Side-chain substitutions in a minibinder against a TetR/AcrR family regulator

A tryptophan, with its broad indole ring, stood out in the mostly helical site on this target, a TetR/AcrR family transcriptional regulator. The binder was a 69-residue minibinder. Every structure and every effect on binding described here was computed, and none was measured.

Target sequence: MKSSSRLSSLVKPEKTDLRREAGQRTRDDLLAAALELLAQRGQEGVTLREITQNAGANVAAVSYHFGSLKALCEVAIEHALERYLDAQIRELDALPGSATLSELAEAFARPMLTALTAGGRDLAVIRTVARVGIDPPEGWERLAGKFEQARRQAVRVLAANLPEADEPELVFRVRCAAGMLNWLALAPIGAELAAEPAEQVERMLIPVVAGALQGVR

Starting binder sequence: GKTPEEIIEEFFKNPSGNAAETFAKFDKKDEELKAKGMPKEERFELLRLFLKRMDKLMDKEPEFFFPSS

Folding the sequences together gives this model.
């Protein structure tokens, strides 16, 4: 009864494959262009004309792939948040329970600092994340769980380093460290710092992040 | 000229009402110093000192960064 699908898998319709690949490339180009403009200006400053010009696509492609400018921007923001938070959670999850404050600060900050010095699309991702962290748009509650997961993992390690701090203080310190990194991703001097060697940037900033996490004791 | 330490001490004599305003003041100050020719390395030291002082302010006034209203 379930036998005929094996024969159809032996025939690859090459035209269908190339059309699907071209459509996927156009969708990815639209997302990349939207992300770049969102990073520079926030959602209120993004227009269809600039997105399609930068992506080398037409307005019909936006309607076809996303339905609207608003939907395109929401998907781009969602992808940026997922990419950044998944990386941050992965770094934090890899920390042992015996991790030091410096090791926590490095893991917490590394996705942001690496993207800052890498430039390009990676920079656009962390700048978009920073804007959401400072001024979240309506309807982003569905990703609140990932924000909470990343924060919870950072608090787990921080609590082991600051046994006298209660949970509200630990949460507050993690939010402050995140806030400083978010501001740096958007600040004009942050762009100048990004042009420096990555090791130099990390050497300067990881102790600052560690200090924010520790607080004045 | 003034050292980065002296500039930061003076900057924080009259703190703004919240973190967003204080960060904006720093951006403006840095732009001014850059226009006057302060070397990049000195401005990076200023940035480092600024962030450390923001740490201390957060410890004393948590609502400064995250107002609940």
């Amino acid at each position: 009864m379930k036998s005929s699908s094996r024969l159809s898998s032996l025939v690859k319709p090459e035209k269908t494959d190339l059309r699907r690949e071209a459509g996927q490339r156009t969708r990815d180009d639209l997302l990349a262009a939207a992300l770049e403009l969102l990073a520079q200006r926030g959602q209120e400053g993004v227009t269809l004309r600039e997105i399609t010009q930068n992506a080398g696509a037409n307005v019909a492609a936006v309607s076809y792939h996303f339905g609207s400018l608003k939907a395109l921007c929401e998907v781009a923001i969602e992808h940026a948040l997922e990419r950044y938070l998944d990386a941050q959670i992965r770094e934090l999850d890899a920390l042992p329970g015996s991790a030091t404050l410096s090791e926590l600060a490095e893991a917490f900050a590394r996705p942001m600092l690496t993207a800052l010095t890498a430039g390009g699309r990676d920079l656009a991702v962390i700048r978009t994340v920073a804007r959401v962290g400072i001024d979240p748009p309506e309807g982003w509650e569905r990703l609140a769980g990932k924000f909470e997961q990343a924060r919870r993992q950072a608090v787990r390690v921080l609590a082991a380093n600051l046994p006298e701090a209660d949970e509200p203080e630990l949460v507050f310190r993690v939010r402050c460290a995140a806030g400083m990194l978010n501001w740096l991703a958007l600040a004009p001097i942050g762009a100048e710092l990004a042009a420096e060697p990555a090791e130099q940037v990390e050497r300067m900033l990881i102790p600052v992040v560690a200090g924010a996490l520790q607080g004045v004791r | 000229g003034k050292t980065p330490e002296e500039i930061i001490e003076e900057f924080f004599k009259n703190p703004s009402g919240n973190a967003a305003e204080t960060f904006a003041k720093f951006d403006k100050k840095d732009e001014e110093l850059k226009a006057k020719g302060m070397p990049k390395e000195e401005r990076f030291e200023l940035l480092r000192l600024f962030l450390k002082r923001m740490d201390k302010l957060m410890d004393k006034e948590p609502e400064f960064f995250f107002p609940s209203s």

At the start, the binder's second and third helices surrounded that tryptophan, W183. To one side, basic binder residues paired with the target's E192 and E196. To the other, helix 3 ran past the target's M180 and R173, and the binder's tail loop lay against F172. Each variant was compared with the reference, meaning the best design up to that point.

The variant R43V/L47K ranked far lower than the starting design and could not be placed on the target with confidence. In helix 3, R43 had formed a salt bridge with the target's E192, while L47 had rested against W183, I189 and M204. Burying a lysine among those nonpolar groups was probably costly, although the lost salt bridge may also have mattered.

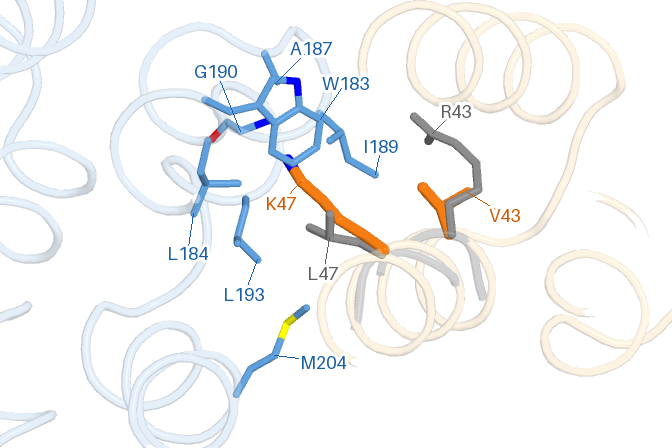
L47K and R43V laid onto the earlier pose near target W183, I189 and M204, with old side chains gray, new ones orange and target residues blue. Each close-up shows one of several predicted models, with close polar atoms joined by dashes; only those that persist from model to model count as bonds in the text.

F23K, in helix 2, was predicted to be very damaging. The lysine still reached the target's W183, as the phenylalanine had, and binder D27 gained a contact with P188. However, contacts with target V208, M180 and C176 disappeared elsewhere, suggesting that the aromatic ring had helped seat the whole binder.

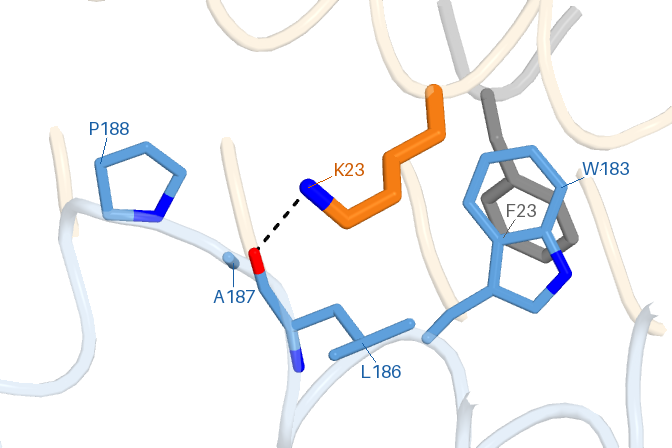
F23K beside target W183, L186, A187 and P188.

D30I/F44L ranked higher and became the reference. In helix 2, isoleucine kept the contact with target I189 while removing a negative charge close to E192. In helix 3, leucine retained target I189, L193 and E196 but gave up E192 and M204. Binder D27 also gained a hydrogen bond to W183, and K40 one to the backbone of E192. Relief of charge repulsion was a plausible cause, but neither substitution was tested alone.

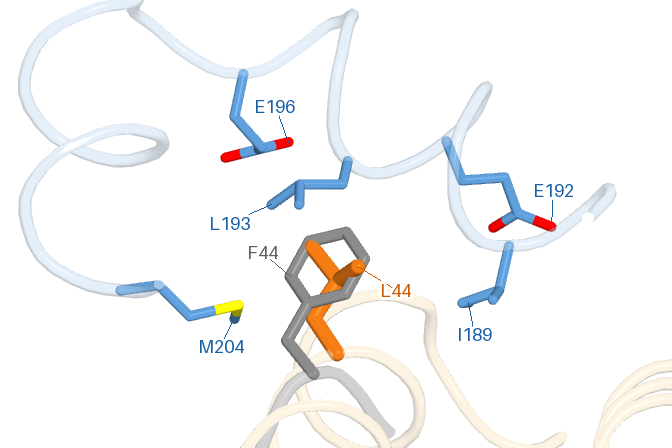
F44L among target I189, E192, L193, E196 and M204.

With L51I/F65Y, the design ranked far lower, and no reliable complex emerged. L51, in helix 3, had nestled against the target's M180, W183 and V208, and F65, in the tail, against F172 and C176. Branching nearer the backbone or an added hydroxyl might have spoiled a close fit, though the two effects could not be separated.

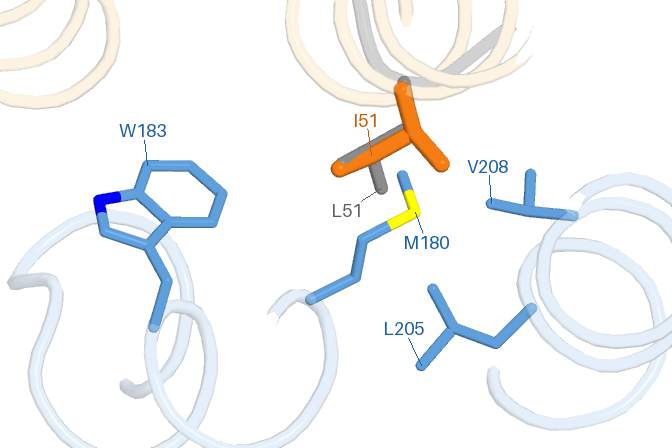
L51I superimposed on the earlier pose, with target M180, W183, L205 and V208.

R48I, in helix 3, was predicted to be damaging. Isoleucine kept the arginine's contact with target M204 and added V208, and binder D55 gained a hydrogen bond to the backbone of A212. Against that, D27 lost its hydrogen bond to target W183, L47 left L193, and D55 left V208. Those losses may have outweighed the local gain.

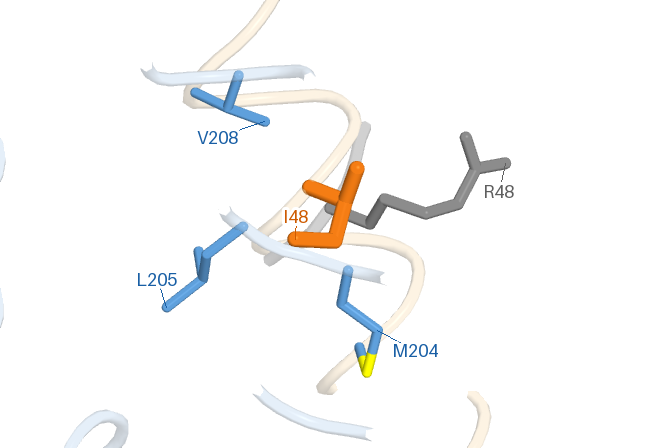
R48I next to target M204, L205 and V208.

The pair I8V/D59L ranked lower than the reference. Position 8, in helix 1, made no lasting target contact with either side chain. D59, in helix 3, had formed a salt bridge with target R173 and a hydrogen bond to the backbone of V216, whereas leucine only grazed F172 and V216. Leucine may have suited this polar spot poorly, but an effect of I8V on the binder's fold remained possible.

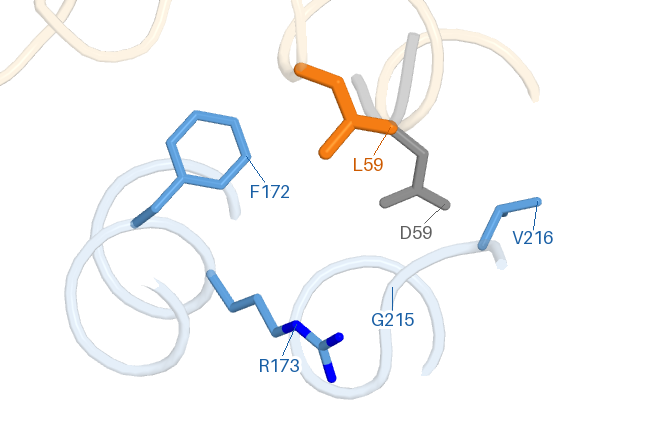
D59L with target F172, R173, G215 and V216.

R48I/M58F/F65A was predicted to be advantageous, and all three substitutions were carried forward. I48 again touched target M204 and V208, with the same losses elsewhere. At position 58, in helix 3, phenylalanine kept target C176 and M180 and exchanged A212 for F172, while the small A65 kept F172 and released C176. Since R48I alone had ranked lower, the benefit probably involved one or both of the others, perhaps with alanine making room for the new ring.

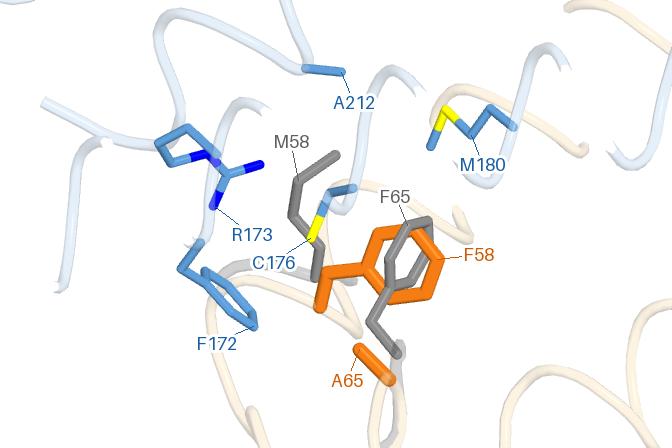
M58F and F65A near target F172, C176, M180 and A212.

F23I ranked far below this new reference. Isoleucine still met the target's W183, and the only contact lost was the distant one between binder F66 and target C176. The contacts did little to explain so large a drop. Taken with F23K, it suggested that this position needed a flat aromatic ring, and that hydrophobicity alone was insufficient.

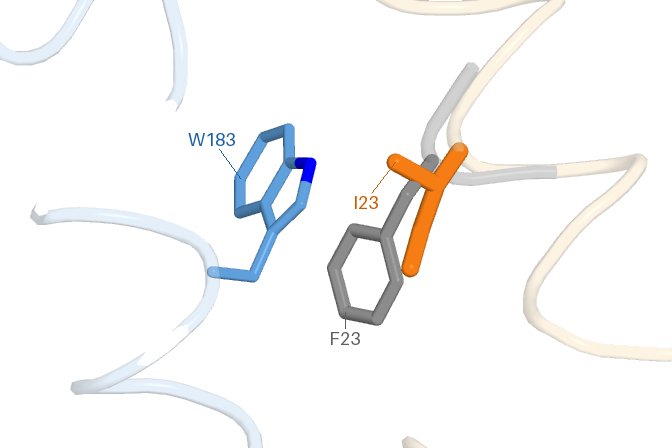
F23I beside target W183.

L51A was predicted to be severely damaging, leaving the binder without a dependable placement. The leucine had reached the target's M180, W183 and V208, a span that a methyl group would be unlikely to cover. This single substitution showed that position 51 mattered in its own right, and a need for leucine's size and shape would also fit the earlier variant containing L51I.

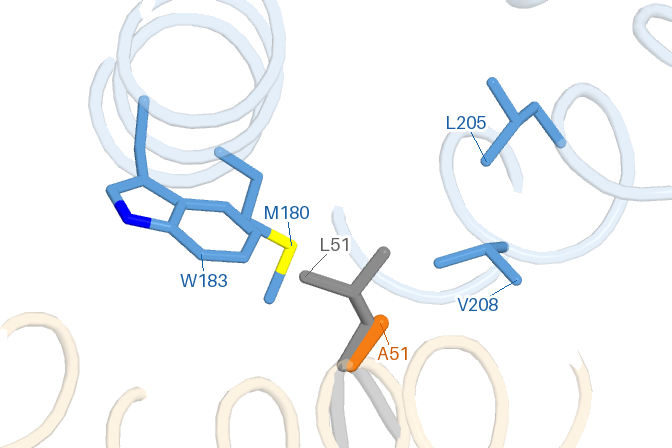
L51A laid onto the earlier pose among target M180, W183, L205 and V208.

The combination F23L/L47E/M54R ranked far lower and gave no trustworthy arrangement of the two chains. F23 had leaned on target W183, L47 had sat against W183, L184 and I189, and M54, in helix 3, had just brushed M180. The variant removed an aromatic ring and brought two charges to a nonpolar surface, and any of these changes could have contributed.

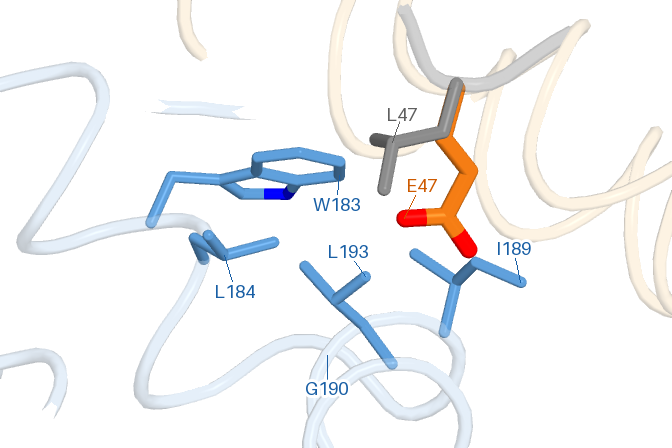
L47E overlaid on the earlier pose, with target W183, L184, I189 and L193.

For R43H/F58M, the predicted damage was large, and the binder's position became uncertain. Histidine, shorter than arginine and mostly neutral, was unlikely to preserve the salt bridge with target E192. Methionine removed the ring that had covered target F172, C176 and M180. It had served in earlier references, but alongside F65, so the patch may now have been underfilled.

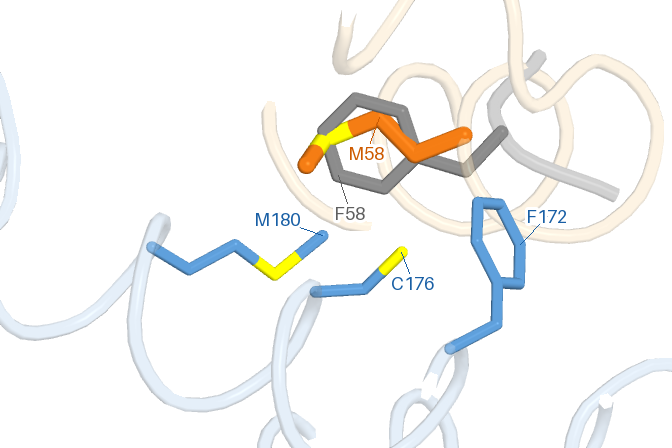
F58M placed on the earlier pose beside target F172, C176 and M180.

K52Q/A65F ranked lower. In helix 3, glutamine merely skimmed target V208, as lysine had. In the tail, the restored phenylalanine lost alanine's contact with target F172 and scarcely reached R175, while the neighbouring binder F66 came away from F172 and C176. With F58 present, another ring at position 65 may have crowded the tail.

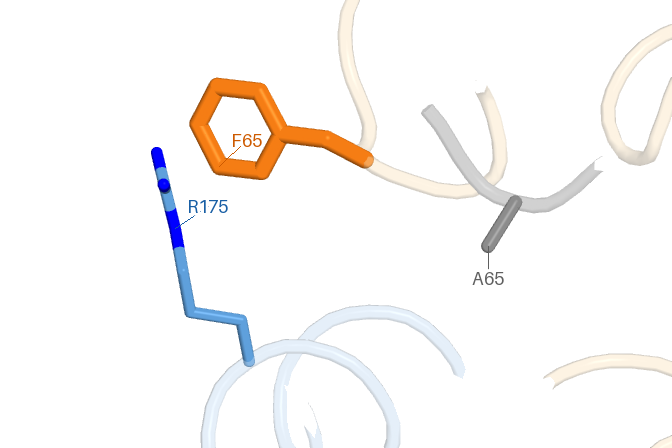
A65F near target R175, with the old binder laid onto the new pose.

S69N was predicted to be tolerated, ranking about level with the reference, which was retained. Neither serine nor asparagine made a persistent target contact from the end of the tail, consistent with a mild polar exchange outside the interface.

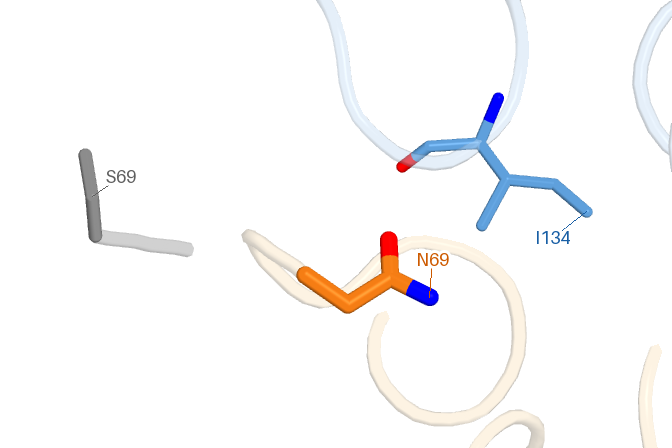
S69N and target I134, with the old binder superimposed on the new pose.

D27E/L47D/I48F fell far below the reference, with no convincing bound structure. D27, in helix 2, had lain against target W183, L47 against W183, L184 and I189, and I48 against M204 and V208. Every variant with a charge at position 47 had now fared very badly, as would be expected if it were buried, although each carried other substitutions too.

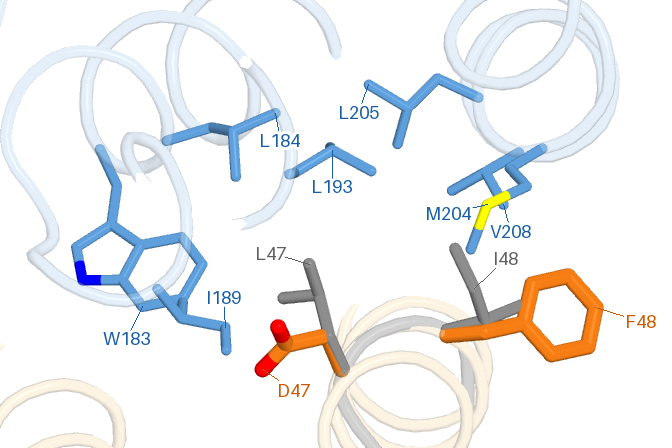
L47D and I48F on the earlier pose, with target W183, L184, I189, M204 and V208.

R43N/F50E/D59M was predicted to be highly damaging, and its docking was left unresolved. These helix 3 substitutions removed the binder's salt-bridge partners for target E192 at position 43 and R173 at position 59, and replaced a ring resting on W183 with a carboxylate. The charge beside the tryptophan was a reasonable suspect, but its share could not be isolated.

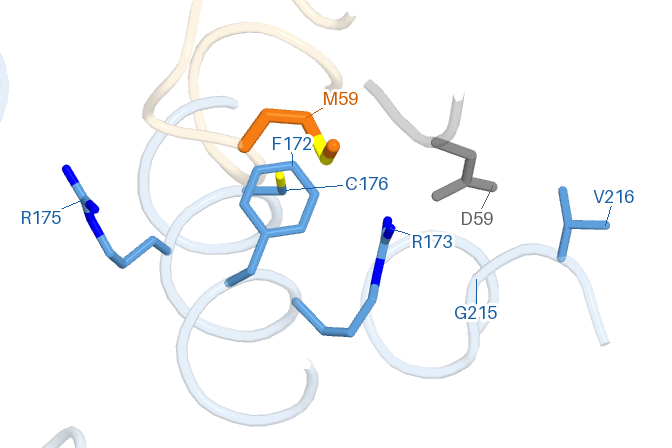
D59M laid onto the earlier pose near target F172, R173, G215 and V216.

D59S ranked about the same as the reference and was not carried forward. Serine lost the salt bridge with target R173 but still touched V216 and hydrogen-bonded to its backbone. Binder K56 gained a contact with V216, while F58 lost F172. The salt bridge therefore seemed dispensable, and the backbone hydrogen bond, which leucine had lacked, may have been the more useful interaction.

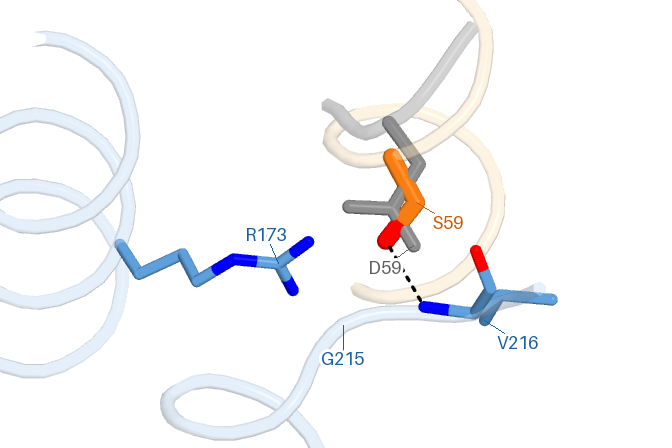
D59S with target R173, G215 and V216.

D55V, in helix 3, ranked higher and became the reference. Valine gave up the aspartate's salt bridge with target R173 and stayed against M180 and A212. Elsewhere, binder F23 reached M180, and D27 recovered its hydrogen bond to W183. A small nonpolar side chain probably suited the methionine and alanine better than a carboxylate, which is costly to strip of water.

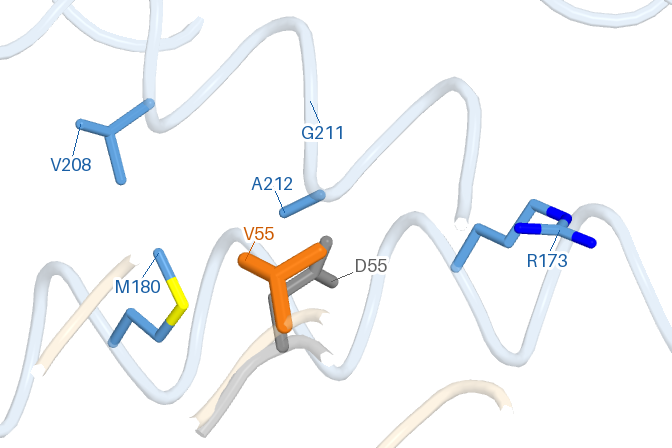
D55V among target R173, M180, V208, G211 and A212.

The best design overall thus carried D30I/F44L/R48I/D55V/M58F/F65A. It ranked far higher than the starting design, and its interface was predicted with confidence.

Final binder sequence: GKTPEEIIEEFFKNPSGNAAETFAKFDKKIEELKAKGMPKEERLELLILFLKRMVKLFDKEPEFAFPSS

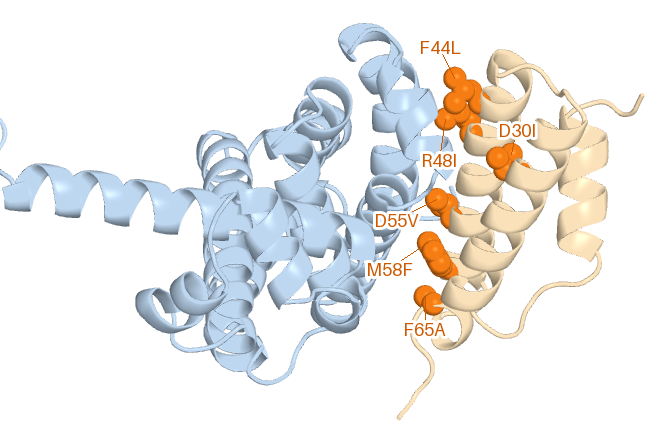
The whole final complex, with the target pale blue, the binder pale orange and side chains that differ from the start as orange spheres.

The predictions favored a binder that enclosed the target's W183 and neighbouring M180 in closely fitting nonpolar side chains. The clearest evidence was for phenylalanine at binder position 23 and leucine at 51, both tested by single substitutions. L47 and F50 were supported only by combined variants, and F26 by its contact alone. Around this core, the preferred design had valine at 55 against target M180 and A212, aliphatic residues at 30 and 44 against I189, and a ring at 58 with a small residue at 65 near C176 and F172. I48 came along without showing a benefit of its own.

Polar residues were best placed at the edges, where binder K34, K40 and R43 faced target E192 and E196, and either aspartate or serine at 59 could hydrogen-bond to the backbone of V216. The predictions argued against losing the ring at 23 or shrinking 51 and, less directly, against charges at 47 or 50 and bulky rings at both 58 and 65.